# A minibinder against a Hyphomicrobiales helix-turn-helix protein

The starting design was a 94-residue helical minibinder that sat against its target, a helix-turn-helix protein from Hyphomicrobiales, mainly through its helices 3 and 4. None of these binders was made or tested; structures and binding effects alike were predicted.

Target sequence: MIAGVGLSEMARGRTSADLQQVDRTESRVEIGRWLKAKREEAGLTQRELAEKVGSLYYTYISQIELGHGKIIPERWERWAEVLEIHPRIFSLKLLEAYEPCAYRLIFGESDK

Starting design: SDASEDNMSYGMFVMFLMMSMGTTDPKVAEDLVEGLVDIVRDLSKIDEHAKALSEIFEISVAVIRRMFENMIKKHGLSPETVKRQVEEALAKAQ

Binder residues D31, L32, H49, A52, L53 and I56 gathered around target Y57, a loop residue just ahead of a helix. At the start of that helix, binder D31 hydrogen-bonded to the backbone of target Y58 and T59 and to the T59 side chain. Farther out, binder M21 rested on target Q63, and binder E55 formed a salt bridge with target R75. All replacements were made in the binder, each round starting from the running best.

## Binder helix 3 and target L56 to T59

Round 1 tried M21A/D31Q, replacing the methionine on target Q63 and the aspartate against target Y57, Y58 and T59. The result was a predicted loss. Q31 kept the hydrogen bonds, but A21 only grazed target Q63 and H68, and binder L32 came away from target Y57. A neutral amide may suit this spot less well than a carboxylate, since the start of a helix generally favors negative charge.

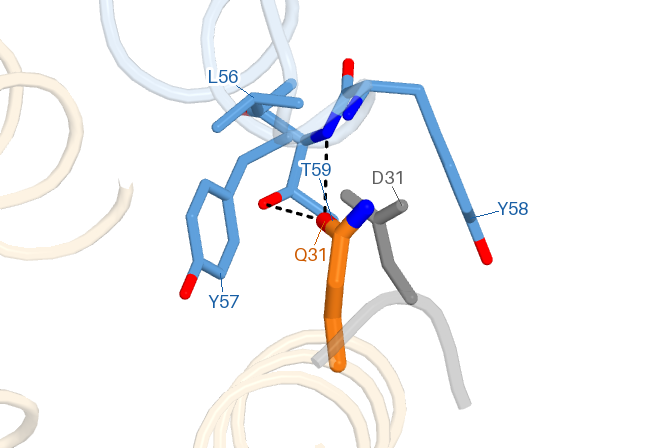
D31Q beside target Y57, Y58 and T59, with the old side chain gray, the new one orange and target residues blue. These views use one predicted model apiece and draw its polar contacts as dashes; only those that persist from model to model count as bonds in the text.

In round 2, L32V/E48F changed a leucine on target Y57 and a glutamate on target L56. A predicted loss followed. The binder shifted, adding contacts with target H68 and R28, but both new side chains scarcely reached the original partners. Thinner packing around target L56 and Y57 was a plausible cause.

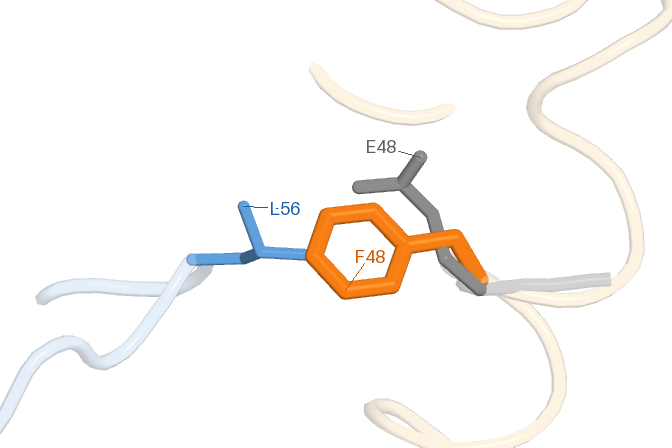
E48F next to target L56.

Round 3 returned with M21H/D31F to the residues facing target Q63 and Y57 to T59. The predicted loss was large, and the binder could not be placed reliably. A phenyl ring cannot replace the aspartate's hydrogen bonds, which probably contributed.

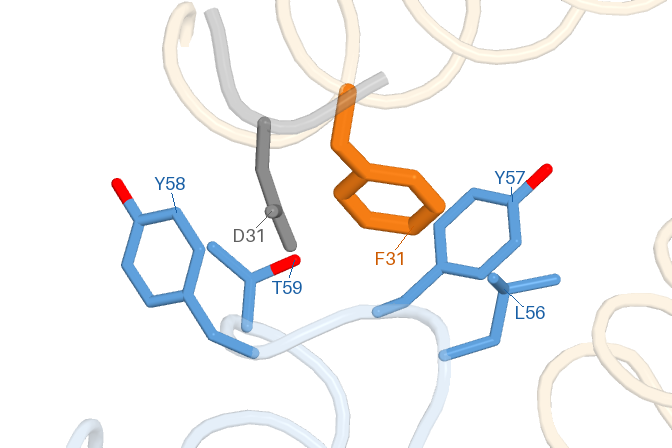
D31F with target L56 through T59.

K27M/D31V/L53F, in round 4, replaced that aspartate along with a lysine that brushed target Y58 and a leucine against target Y57. It brought a large predicted loss, with no dependable binding position. Valine's lack of a polar group and crowding by F53 were both possible reasons.

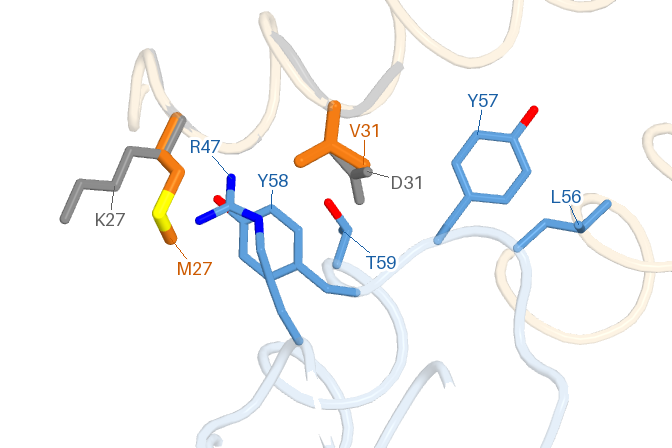
D31V and K27M near target R47, Y57, Y58 and T59.

Round 5 tested D31Q/G35M, at the hydrogen-bonding aspartate and a glycine that hardly met target Y57. This came out as a predicted loss. Q31 again preserved the hydrogen bonds and M35 reached target Y57, but binder L32 lost its contact with that ring. The same happened in round 1, suggesting that the shared glutamine disturbed the local fit.

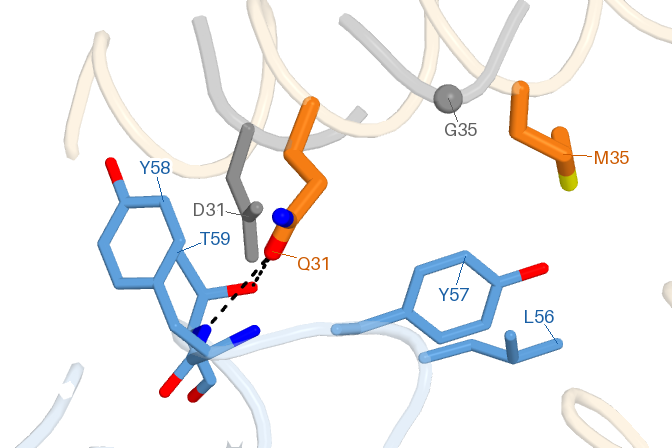
D31Q and G35M around target Y57, Y58 and T59.

## Binder helix 4 and target Y57 and Y60

Round 6 made D31G/A52P/I56L. Alongside the aspartate's bonds to target Y58 and T59, the alanine had touched target L56 and Y57, and the isoleucine target Y57 and Y60. The variant showed a large predicted loss and no well-defined placement. Glycine removed the bonding side chain, and proline may have distorted helix 4.

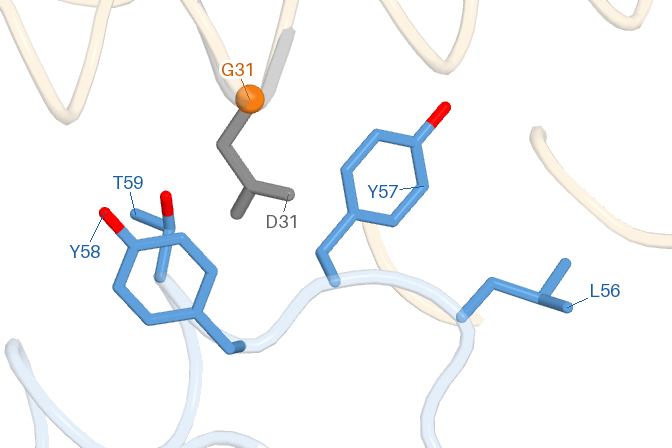
D31G opposite target L56 through T59.

In round 7, M21N/H49F/I56W replaced the methionine on target Q63, the isoleucine on target Y57 and Y60, and a histidine that touched target L56 and hydrogen-bonded to Y57. A large predicted loss resulted, leaving the complex too uncertain to read contacts from. Phenylalanine could not supply the histidine's bond, and tryptophan may have been too bulky.

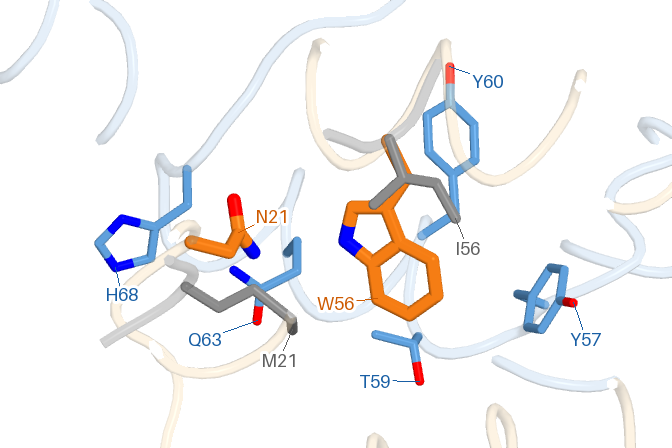
I56W and M21N with target Y57, Y60, Q63 and H68.

Round 8 applied D31Q/A52G/A89S to the aspartate on target Y57 to T59, the alanine on target L56 and Y57, and a helix 6 alanine with no lasting target contact. The outcome was a large predicted loss, without a trustworthy binding position. D31Q had appeared in milder losses, so A52G was a likely contributor: glycine removes a packing methyl group and tends to loosen a helix.

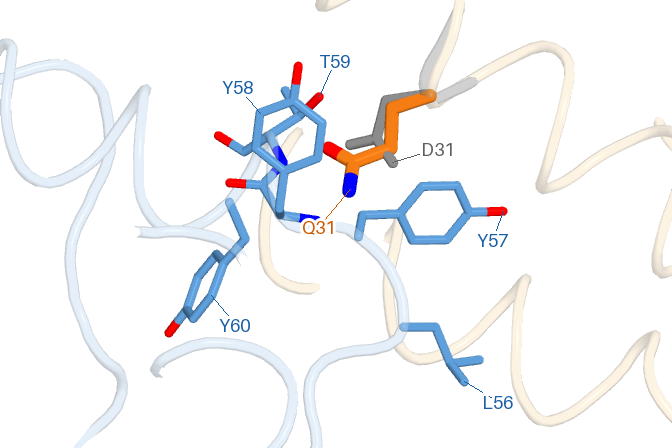
D31Q alongside target L56 through Y60.

For round 9, D31A/I56Y altered the same aspartate and the isoleucine on target Y57 and Y60. The pair produced a large predicted loss. The binder moved, A31 only skimmed target Y57 and T59, and binder Y56 lay against target Y60 and Q63. The missing hydrogen bonds and reduced cover of target Y57 probably both mattered.

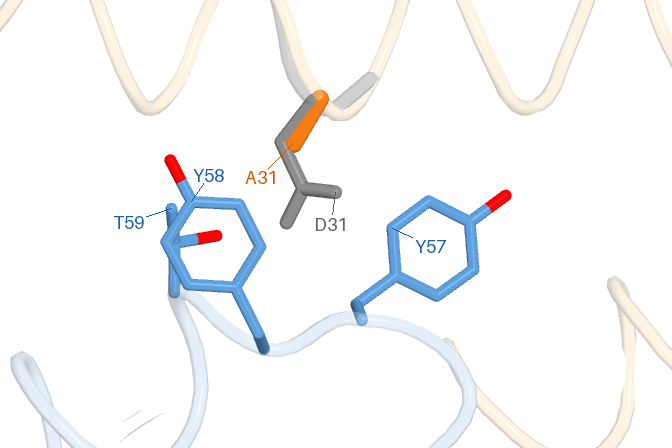
D31A facing target Y57, Y58 and T59.

Round 10, D31L/E55R/I56E, changed those two positions plus the glutamate that touched target I72 and paired with R75. It ended in a large predicted loss and an unresolved placement. Likely problems included a nonpolar residue at the hydrogen-bonding site, repulsion from target R75, and a carboxylate pressed against the target's tyrosines. The starting design remained the running best.

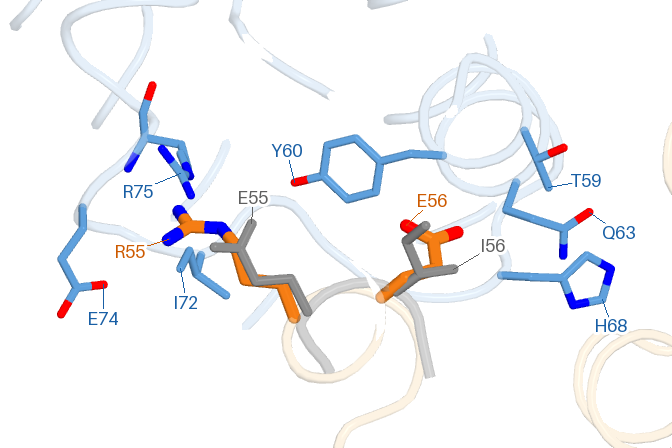
E55R and I56E with target Y60, I72 and R75.

## Binder helix 2, its neighbors and target Q63

Round 11 introduced D6E/M21L. Binder D6, in helix 1, had no regular target partner, while M21 leaned on target Q63. This gave a predicted gain and became the running best. L21 stayed on target Q63, and E6 remained out of contact. Binder E55 added packing against target Y60 and R75, and binder I56 against target T59, while D31 kept its hydrogen bonds to T59 but packed less closely there. Closer seating of helix 4 may have explained the gain.

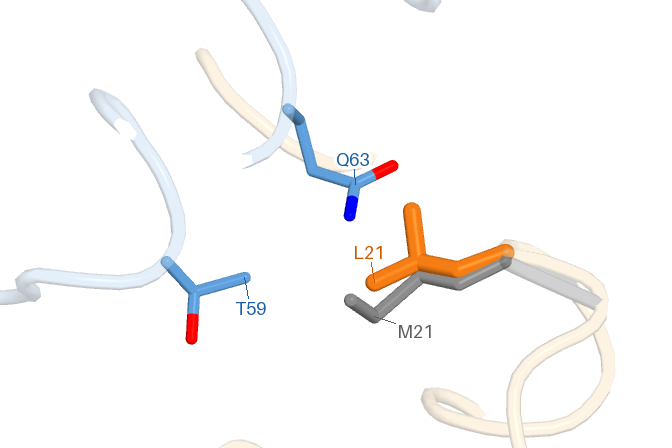
M21L near target T59 and Q63.

S20Y/D31E followed in round 12. Binder S20 was off the interface; D31, besides its hydrogen bonds and its packing against target Y57 and Y58, now had a salt bridge to target R47. The change was a predicted loss. Y20 found no partner, and E31 kept the hydrogen bonds but not the salt bridge. The contacts of binder E55 with target Y60 and binder I56 with target T59 also disappeared. With the charge conserved, glutamate's extra length was the likely difficulty.

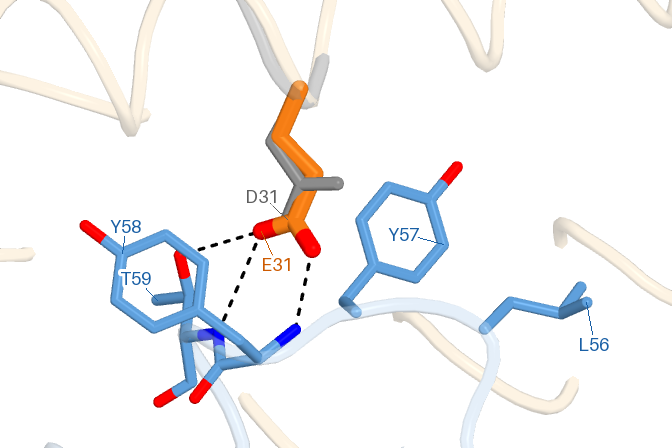
D31E beside target Y57, Y58 and T59.

Round 13 combined M19E/K27D/I56M. Binder M19 made no persistent contact, K27 lay on target Y58, and I56 touched target Y57, T59 and Y60. A predicted gain made this the running best. In a shifted arrangement, M56 kept the isoleucine's partners, D27 only brushed target Y58 and T59, and E19 stayed clear. Binder L21 reached target H68 and D31 regained packing on target T59, while E55 gave up its packing on target Y60 and R75. Flexible methionine may have eased the fit, though no replacement could be credited alone.

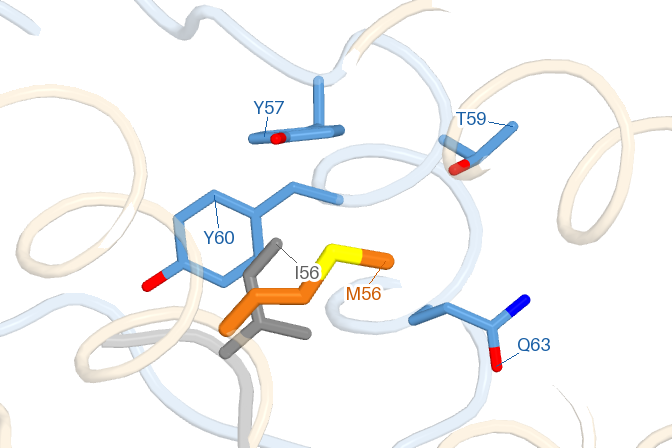
I56M among target Y57, T59, Y60 and Q63.

In round 14, L21F/D31G replaced the aspartate on target Y57 to T59 and a leucine that touched target Q63 and H68, its backbone hydrogen-bonding to the latter. There was a large predicted loss. The binder repositioned, F21 had no stable contact, G31 hardly reached target Y57, and binder L32 left that ring. Removing the aspartate's hydrogen bonds probably loosened helix 3 from the target.

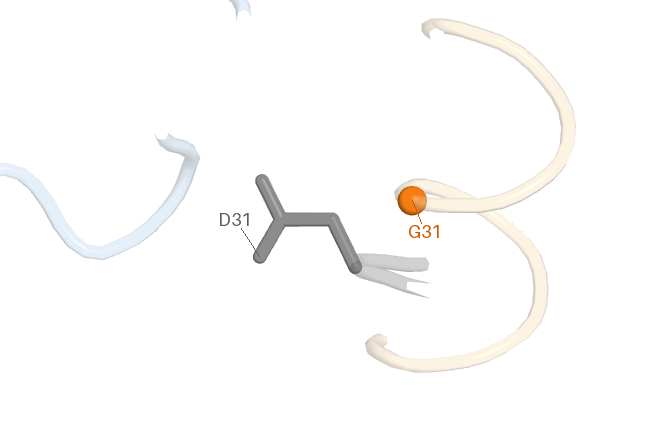
D31G, with no target residue near enough to draw.

Round 15 tried L21G/V63D, at the leucine on target Q63 and H68 and a helix 5 valine that grazed target M10. It yielded a predicted gain, and both replacements were carried forward. G21 retained only faint contact and binder D63 had no steady partner, but the binder shifted so that its loop residue T23 met target Q63. Glycine may have made room for that approach, although the contacts did not clearly explain the gain.

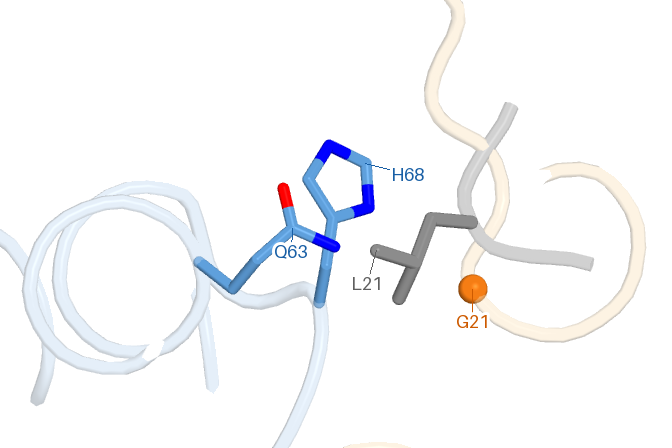
L21G next to target Q63 and H68.

## The binder's central helices and flanking loops

Round 16 made D27M/D31I/L32E in helix 3, where D27 lightly touched target Y58 and T59, D31 hydrogen-bonded to them, and L32 rested on target Y57. The predicted loss was large, and no reliable complex emerged. The chemistry was probably mismatched at both central sites, with a hydrocarbon facing backbone amides and a charge facing an aromatic ring.

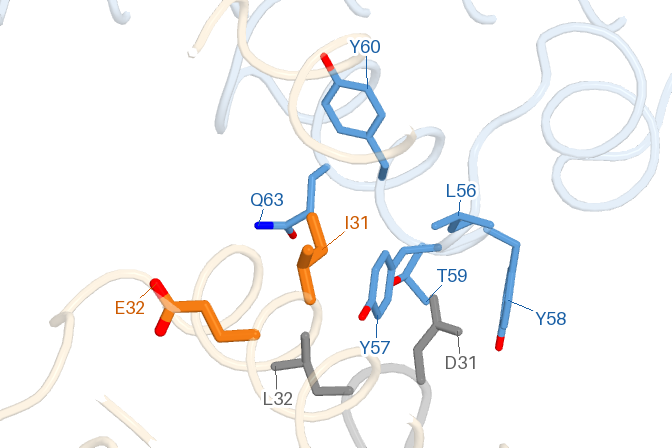
D31I and L32E with target Y57, Y58, T59 and Y60.

V33A/L77P, in round 17, changed a helix 3 valine and a loop leucine, neither in sustained contact with the target. The prediction was essentially unchanged, and the running best was kept. Neither new residue engaged the target, which was consistent with the neutral result.

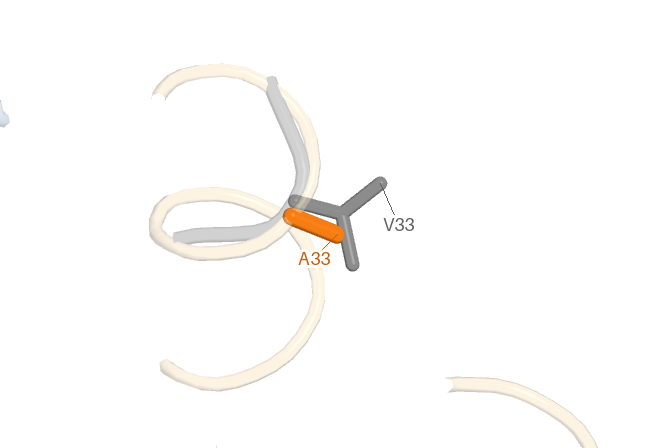
V33A, with no target residue within drawing range.

Round 18 tested E48L/L53F/E58Y. Binder E48 lay on target L56, L53 lay on target Y57, and the loop residue E58 formed a salt bridge with target R28. The combination led to a large predicted loss. L48 and F53 kept the same partners, while the new tyrosine packed against target K70 and hydrogen-bonded to its backbone. However, the binder shifted: D31 lost its packing and backbone bond to target Y58, and T23 left target Q63. Those changes and the lost salt bridge probably outweighed the new contact.

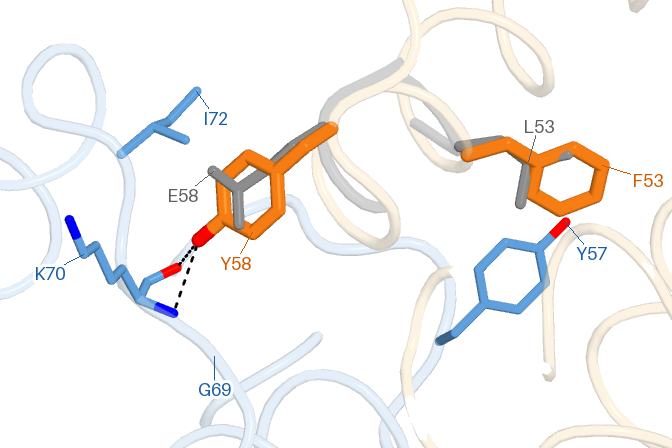
E58Y and L53F with target Y57, G69, K70 and I72.

## The whole interface

The best design overall came from round 15. It carried D6E/M19E/M21G/K27D/I56M/V63D, showed a large predicted gain over the start, and had a confidently modelled interface.

Final design: SDASEENMSYGMFVMFLMESGGTTDPDVAEDLVEGLVDIVRDLSKIDEHAKALSEMFEISVADIRRMFENMIKKHGLSPETVKRQVEEALAKAQ

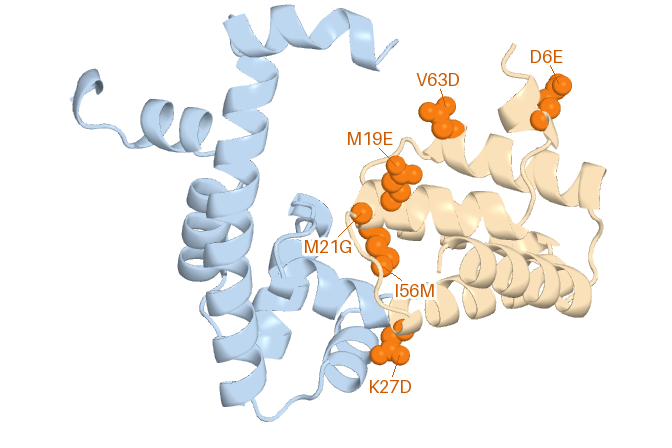
The final complex, with the target pale blue, the binder pale orange and side chains that differ from the start as orange spheres.

The predictions most consistently favored aspartate at binder position 31, a short, negatively charged acceptor for the target helix beginning at Y58 and T59. Every round that replaced it was a predicted loss, although it was never changed alone. Glutamine and glutamate could retain the hydrogen bonds, whereas glycine and nonpolar residues always came with large losses.

Around target L56 and Y57, the favored designs kept aliphatic L32 and L53, hydrogen-bonding H49, small A52 and the packing of E48. Flexible, nonpolar M56 spanned target Y57, T59 and Y60. At the rim, acidic binder E55 and E58 paired with target R75 and R28, while binder T23 and V28 covered target Q63 without needing a side chain at position 21.

Because replacements came in groups, the cautions were inferences. The predictions favored avoiding new bulky aromatics around target L56 and Y57, proline or glycine at binder position 52, charges at binder positions 32 and 56, and removal of the acidic partners of the target's arginines.